User: The target is a tail assembly chaperone E/41/14-like protein from Hyphomicrobiales, possibly just one domain of it, and the binder is an antibody Fv.

Target sequence: MSDTVTVALSKPITHEGKTVSELVFNEATVGDACLADSVKGETSKILAILSGMSGQPMPLLMKLSFPDFNKVVDATVPLMGELQQQSDGSMP

Starting design: VH: QVQLKESGPGLVAPSQSLSITCTVSGFSLTDHNFHWVRQPPGKGLEWLGMMFESGTLYYNSALKSRLSISKDNSKSQVFLKMNSLQTDDTAMYYCASYNYYYPGGIRYWGQGTSVTVSS VL: DIVMTQSPSSLAMSVGQKVTMNCKSSQSGFLVFLLRYLFAWYQQKPGQSPKLLIYFASTRDSGVPDRFIGSGSGTDFTLTISSVEAEDLADYFCQQKLSYPLTFGGGTKVEIK

Here is the predicted structure of the unmutated complex.
């Protein structure tokens, strides 16, 4: 299965006694995208989708350093392919 | 000091293969991702593909059947192979990279190597 | 593939004038809001490799003069040179990193008259 991505963190993150040094992301689902509908703010929407894709709680992901956050976003964008569909109603 | 330098064949006959080597200094290949981009004379930039530091690959879907990207960490080299070249593959070929401490666009570019496909 | 449409294709300006160029993405769908974070501008002077100017749509890369101003969100983005200088003679390209394949705009050629 080539539809998962593992991202090693430069700075491990901890929330409620749980420490992780890597995150594993599955291909995004419509359910993951729906998580973003219930939060405000662009960064929070990104984290909500990543939370669904990784099974990790948002408070843990909020501990990511900026470089690790950027690494995660870059690595996971390909897993969001179906959520980025171009529609006929879009301007060219 | 980060440096990327492409080395390629210059002239290639139609239907033959292209191999380009990007030699990297100033950082480890295991900490960065790499992109290949080409530019036909007088035209814009076309992304060919990339390799994440993990070795995970993505290719431009229009060219995927003809492309192969690989690396050799011990030699600090990243490679592009393209098969079945035609005259419209004539372009300047760039390797490019960035690390996540300085996020955003693609900050490091090689000087490029010119490839001409002619019979 | 996502088409990045730049306008104008070329322009000529006198030193000190304001230059404005636009880039519109055909990207659509739920994640369009991410495009601002995965959008960049590049400068390419004659005979040179591309150089990163702006990332995250509006953040200048290190060493980029304050006259270069990136703006926009959604699918519409703008690069402004507030007071153009002779050394700004170049092609300018936008780029998106949200959808694969990564794509660049066709470019805007800025000439100094």
């Amino acid at each position: 299965m080539s539809d998962t991505v593992t991202v090693a963190l430069s700075k491990p993150i901890t929330h409620e006694g749980k420490t992780v040094s890597e995150l594993v992301f599955n291909e995004a689902t419509v359910g993951d995208a729906c998580l973003a509908d219930s939060v405000k703010g662009e960064t929070s929407k990104i984290l909500a989708i990543l939370s669904g894709m990784s099974g990790q709680p948002m408070p843990l992901l909020m501990k990511l350093s900026f470089p690790d956050f950027n690494k995660v976003v870059d690595a996971t964008v390909p897993l969001m392919g179906e959520l980025q569909q171009q529609s006929d109603g879009s301007m060219p | 000091q980060v440096q990327l330098k492409e080395s390629g064949p210059g002239l290639v006959a139609p239907s033959q293969s292209l191999s380009i080597t990007c030699t990297v200094s100033g950082f480890s290949l295991t900490d960065h991702n790499f992109h290949w981009v080409r530019q036909p004379p007088g035209k814009g930039l076309e992304w060919l593909g990339m390799m994440f530091e993990s070795g995970t690959l993505y290719y431009n879907s229009a060219l995927k059947s003809r492309l192969s990207i690989s690396k050799d960490n011990s030699k600090s080299q990243v490679f592009l192979k393209m098969n079945s070249l035609q005259t419209d593959d004539t372009a300047m070929y760039y390797c490019a990279s960035y690390n996540y401490y300085y996020p955003g666009g693609i900050r490091y570019w090689g000087q490029g190597t010119s490839v001409t496909v002619s019979s | 593939d996502i088409v990045m449409t730049q306008s104008p294709s070329s322009l000529a300006m006198s030193v000190g004038q304001k230059v404005t160029m636009n880039c519109k993405s055909s990207q659509s769908g739920f994640l369009v809001f991410l495009l601002r974070y995965l959008f960049a501008w590049y400068q390419q002077k004659p005979g040179q490799s591309p150089k990163l100017l702006i990332y995250f749509a509006s953040t200048r890369d290190s060493g980029v003069p304050d006259r270069f101003i990136g703006s926009g969100s959604g699918t519409d983005f703008t690069l402004t040179i507030s007071s153009v200088e002779a050394e700004d003679l170049a092609d300018y390209f936008c780029q998106q990193k949200l959808s694969y394949p990564l794509t660049f705009g066709g470019g805007t050629k800025v000439e100094i008259k």

How does this design sit on the target?

Expert: All structures and outcomes here are computed, and none has been checked by experiment. Numbering is sequential along each chain, and binder residues carry a VH or VL label.

The Fv rests mainly on helices. Target D74 forms a salt bridge with VL K97 and a hydrogen bond with VH Y98, while target K71 pairs with VH E53. VH Y58 and VL Y100 lie against target P78. CDR-L1 covers target A33, I46, M80 and L83 with nonpolar side chains and meets target E42 through VL R36 and Y37.

User: What does the first trial, VL K97R, do?

Expert: The mutation is favored by the calculation, and this design becomes the reference. In CDR-L3, arginine keeps lysine's salt bridge to target D74, and its broad guanidinium group may suit the carboxylate better. Other contacts change too, so the cause is uncertain: VL L38 gains target V77, for instance, while VH E53 loses its bridge to target K71.

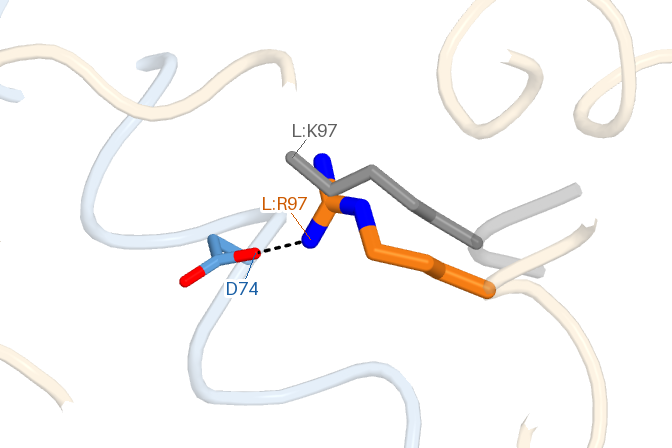
VL K97R beside target D74, with the old side chain in gray, the new one in orange and target residues in blue. In every panel, a dashed line is a polar contact in that particular model; some don't hold up in repeat predictions, and the text doesn't count them.

User: What about VL L38V?

Expert: It is predicted to be very damaging. This CDR-L1 leucine rests against target V77, and with valine there is no reliable pose. The shorter, beta-branched side chain may fail to reach that nonpolar spot.

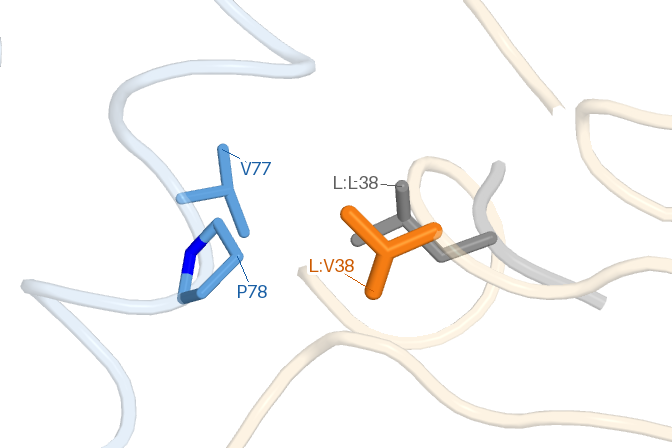
VL L38V with target V77 and P78.

User: And VL L31G together with VL Y100F?

Expert: The calculation disfavors the pair. VL L31 in CDR-L1 lies against target M80, L83 and Q84, and VL Y100 in CDR-L3 against target P78. Removing the leucine side chain and the tyrosine hydroxyl leaves the docking uncertain, and this trial cannot divide the blame.

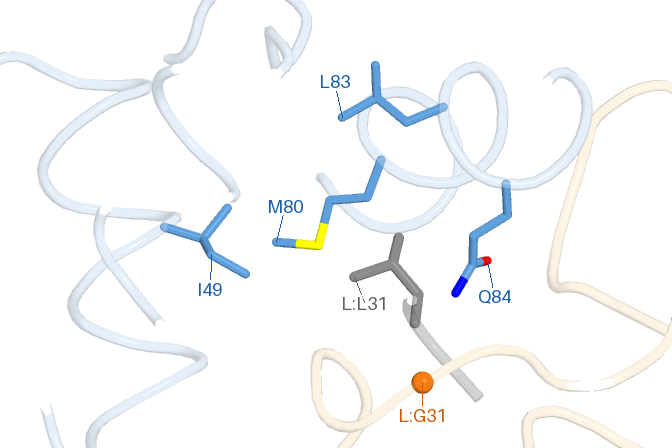
VL L31G with target I49, M80, L83 and Q84.

User: How does VL L31S fare?

Expert: It is strongly disfavored by the calculation. No dependable pose emerges once serine replaces the leucine covering target M80, L83 and Q84. Neither serine nor glycine offers much nonpolar surface, which suggests that this patch needs a sizable hydrophobic partner.

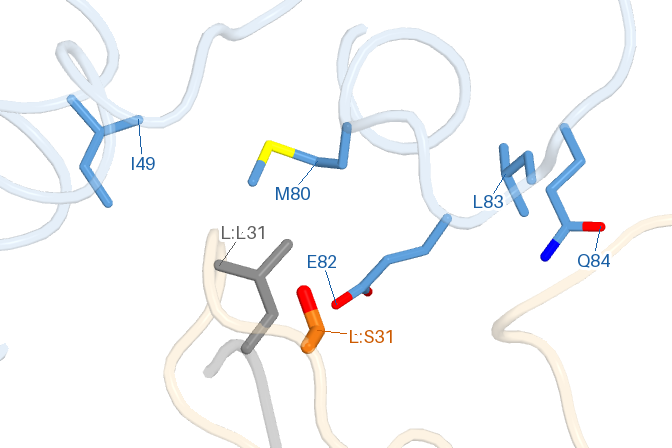
VL L31S with target M80, L83 and Q84.

User: What happens with VH Y58F plus VL R97Y?

Expert: Together they are predicted to be severely damaging. VH Y58 in CDR-H2 touches target P78, and VL R97 pairs with target D74, but the mutant cannot be placed with confidence. Tyrosine cannot form that salt bridge, a plausible cause, although the missing hydroxyl at VH 58 could also matter.

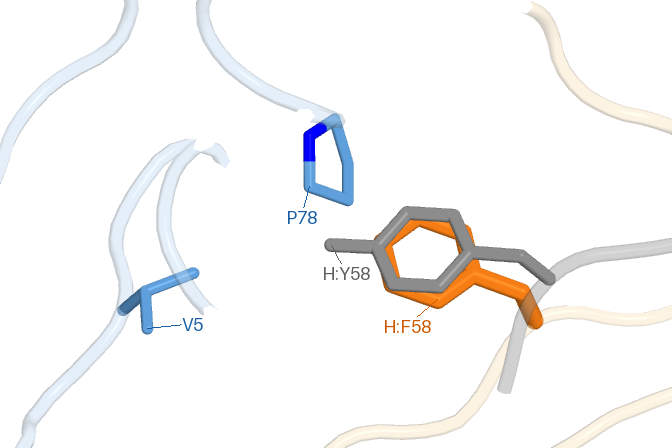
VH Y58F with target V5 and P78.

User: And VH S54T with VL F30L?

Expert: This combination is disfavored, so the reference still carries only VL K97R. VH S54 in CDR-H2 has no consistent target contact, whereas VL F30 in CDR-L1 lies on target A33 and I49. The mutant's pose is too uncertain to show which change is responsible.

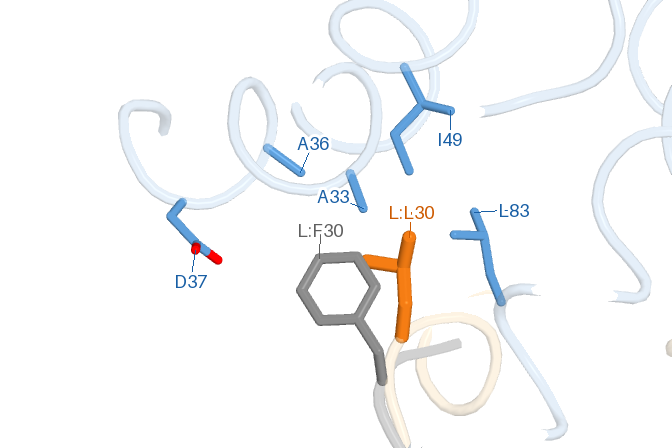
VL F30L with target A33, A36 and I49.

User: What comes of VH P103L with VL Y37R?

Expert: The pair is predicted to be advantageous, and both mutations enter the reference. In CDR-H3, proline touches target N70 and D74, but leucine finds no steady contact in this model. In CDR-L1, arginine trades tyrosine's contact with target I46 for contacts with E42 and F69 and a hydrogen bond to N70. A positive charge near target E42 makes chemical sense, but neither mutation is tested alone, and the bridge from VH E53 to target K71 also returns.

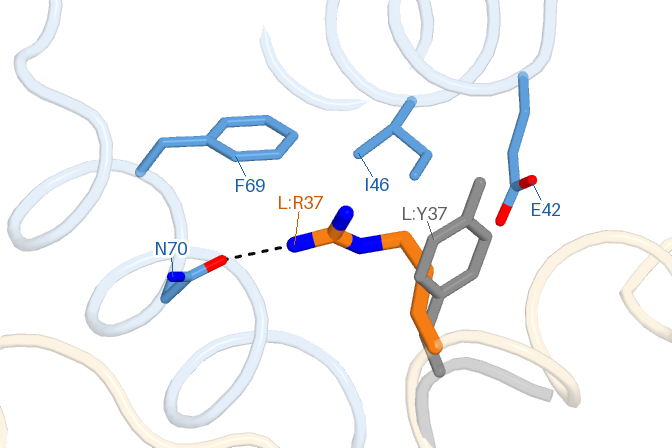
VL Y37R with target E42, I46, F69 and N70.

User: What does VH E53W do?

Expert: The calculation disfavors it. This CDR-H2 glutamate forms a salt bridge with target K71, while tryptophan only leans against the lysine. Charge pairing seems to serve better than bulk here, though CDR-L1 also loses contacts with target I49 and F69.

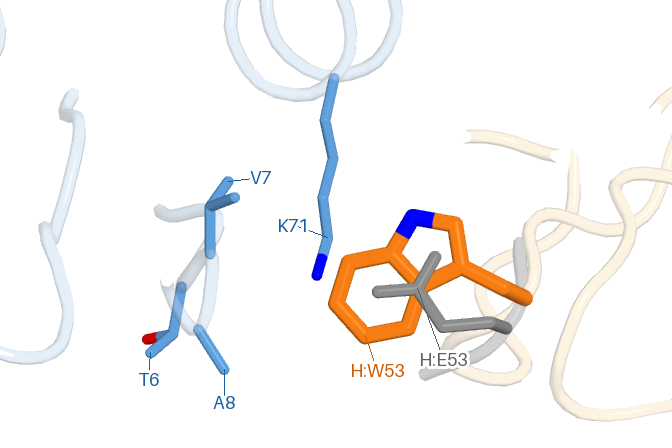
VH E53W with target T6, V7, A8 and K71.

User: And VL F30L by itself?

Expert: It is favored, giving a new reference. Phenylalanine touches target A33, A36 and I49; leucine touches V30 and A33 in a shifted pose, where VL L38 regains target V77. The smaller side chain may let the loop settle differently. The earlier trial with this mutation included VH S54T and a different background, either of which could account for the contrast.

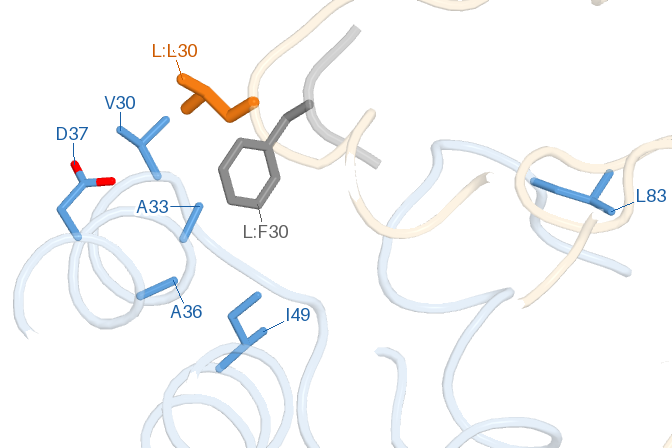
VL F30L with target V30, A33, A36 and I49.

User: How about VL Y100F alone?

Expert: That is predicted to be damaging. Both rings sit against target V77 and P78, so the contacts do not explain the loss. The hydroxyl seems to matter, although it has no evident hydrogen-bond partner on the target.

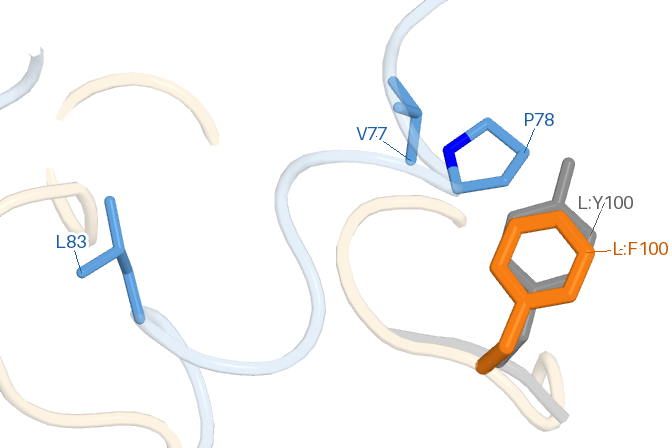
VL Y100F with target V77, P78 and L83.

User: And VL Y100W?

Expert: The calculation disfavors it heavily. Tryptophan keeps the contact with target P78 but loses V77. Taken with phenylalanine, this suggests that the site depends on tyrosine's particular shape and hydroxyl, beyond simply having an aromatic ring.

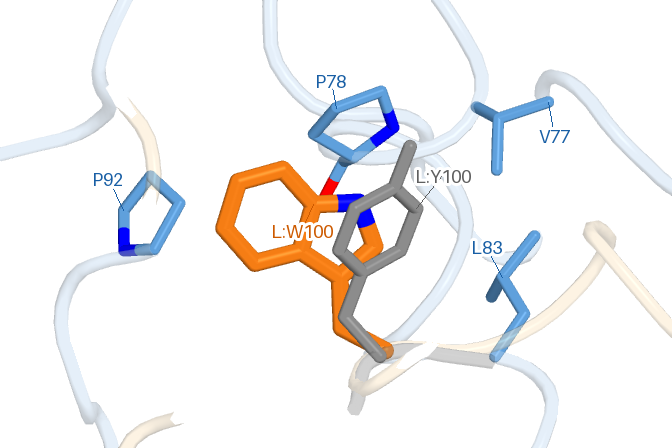
VL Y100W with target V77, P78 and L83.

User: What is the outcome for VL P101V?

Expert: It is predicted to be highly damaging. Neither residue makes steady target contact from this CDR-L3 position, yet the pose moves. VH Y100 gains target P67 and N70, while VH F52, Y58 and Y101 lose target A75, P78 and S10, respectively. Proline restricts the backbone and probably holds the loop in shape.

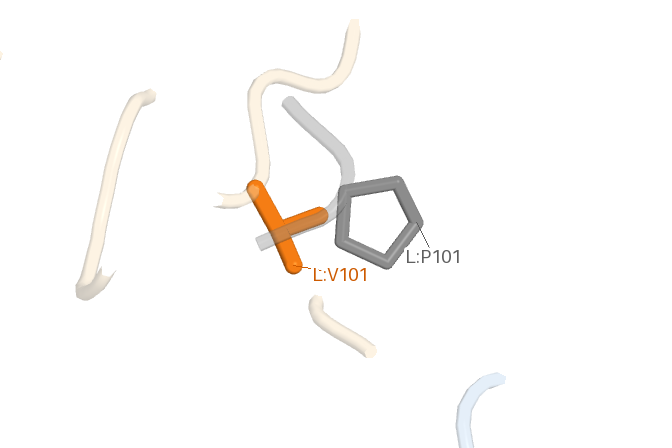
VL P101V, with the old binder laid onto the new pose and no target residue close enough to be drawn.

User: What about VH Y101D?

Expert: It is predicted to be tolerated, with no clear change, so the reference stays. This CDR-H3 tyrosine hydrogen-bonds to target S10 and rests on P67, whereas aspartate only grazes P67. Neighboring VH Y100 picks up target N70 and D74, which may compensate.

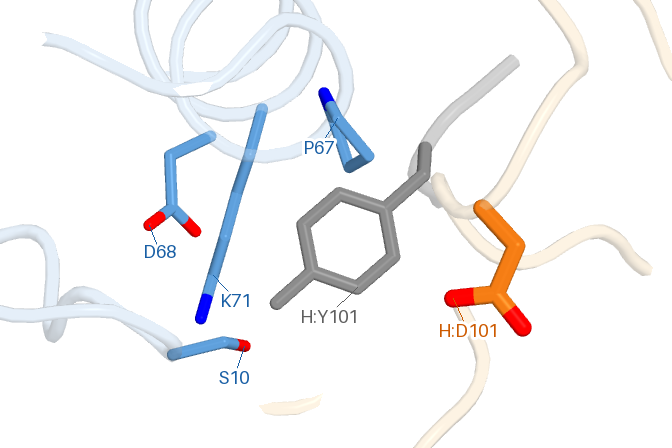
VH Y101D with target S10, P67, D68 and K71.

User: And VH Y100K?

Expert: The calculation favors it, and it joins the reference. In CDR-H3, a ring lying against target K71 gives way to a positive charge near that same lysine, and VH Y101 loses its hydrogen bond to target S10. Like charges normally repel, so these contacts leave the gain unexplained.

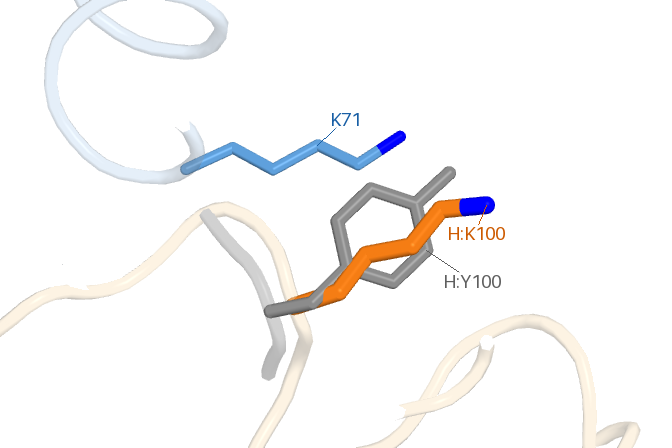
VH Y100K beside target K71.

User: How does VL S99T do?

Expert: The prediction is essentially unchanged, and the mutation is not kept. Serine in CDR-L3 hydrogen-bonds to target Q84, which threonine only brushes. That bond to a target loop appears to contribute little.

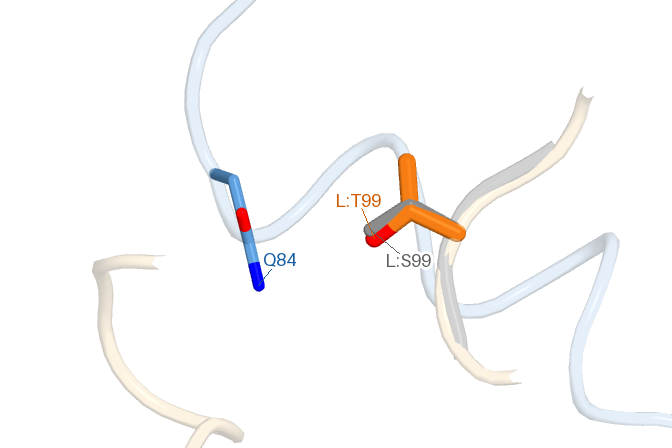
VL S99T beside target Q84.

User: What about VL G29A with VL R37L?

Expert: The pair is predicted to be tolerated, about level with the reference, and is not carried forward. At VL 29 in CDR-L1, glycine skims target L83, and alanine skims L83, Q84 and S87. VL R37, which by now forms a salt bridge with target E42 and rests on I46, becomes a leucine that hardly reaches either. The pose shifts, and the bridge seems dispensable, at least alongside the alanine.

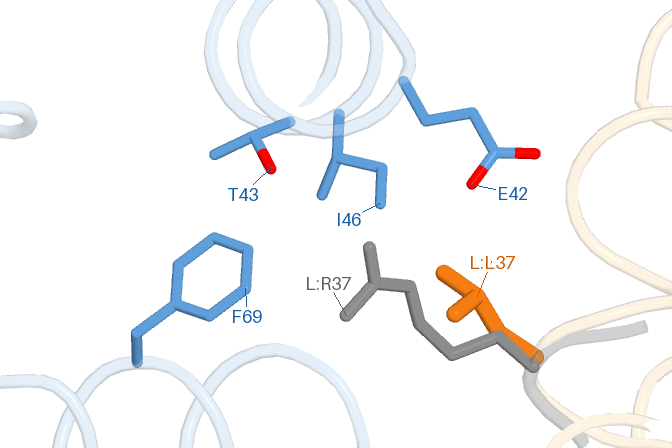
VL R37L with target E42, T43, I46 and F69.

User: And VL L30F with VL R97K?

Expert: The calculation is neutral on this pair, so the reference stands. Both mutations restore starting residues, with phenylalanine still touching target A33 and lysine still pairing with target D74. The earlier gains at these positions may depend on the background, or the two reversals may offset each other.

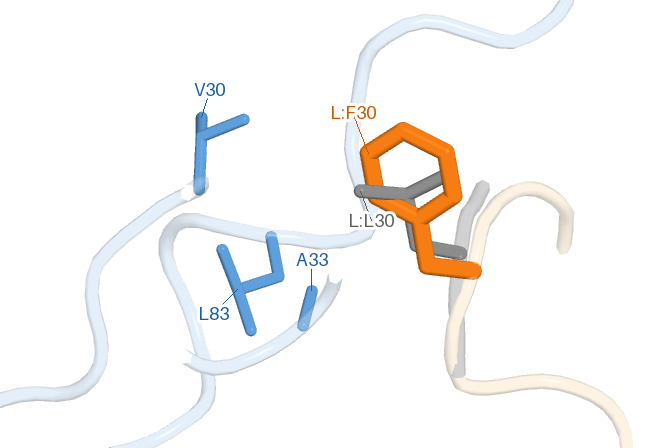
VL L30F with target V30, A33 and L83.

User: Which design comes out best overall?

Expert: It is the reference carrying VH Y100K and P103L with VL F30L, Y37R and K97R. The calculation favors it by a wide margin over the start and models its interface confidently. In this model, VH L103 does reach the target, at N70, V73 and D74.

Final design: VH: QVQLKESGPGLVAPSQSLSITCTVSGFSLTDHNFHWVRQPPGKGLEWLGMMFESGTLYYNSALKSRLSISKDNSKSQVFLKMNSLQTDDTAMYYCASYNKYYLGGIRYWGQGTSVTVSS VL: DIVMTQSPSSLAMSVGQKVTMNCKSSQSGLLVFLLRRLFAWYQQKPGQSPKLLIYFASTRDSGVPDRFIGSGSGTDFTLTISSVEAEDLADYFCQQRLSYPLTFGGGTKVEIK

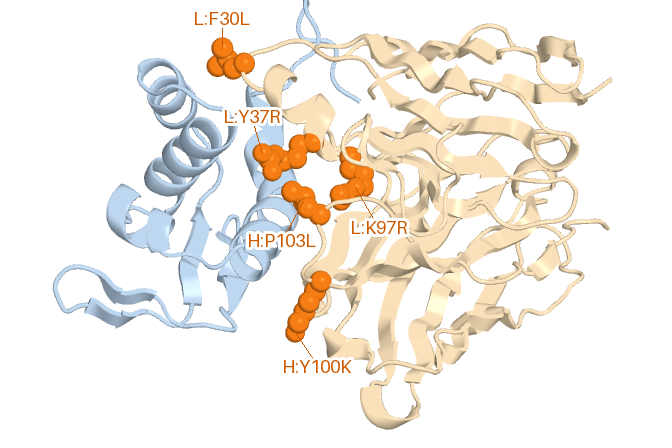
The whole final complex, with the target in pale blue, the binder in pale orange and the side chains that differ from the start as orange spheres.

User: What does this target want from a binder?

Expert: The predictions favor charge pairing and close nonpolar packing along its helices. Target D74 is central, taking a positive side chain at VL 97, either arginine or lysine, and hydrogen bonds from VH N33 and Y98. Target K71 is better served by glutamate than tryptophan at VH 53. The nonpolar surface at target V77, P78, M80 and L83 suits leucines at VL 31 and 38 and tyrosine at VL 100, with VH Y58 also against P78.

There appears to be more freedom at VL 30, VL 37, VL 99 and VH 101. Lysine at VH 100 is favored for unclear reasons, and VH L103 with VL R37 is supported only as a pair.

The predictions argue against shrinking VL L31 or L38, swapping VL Y100 for another aromatic, or replacing VL P101, which seems to support the interface without steadily touching the target. Giving up the charge at VL 97 also looks risky, though that evidence comes from a double mutation.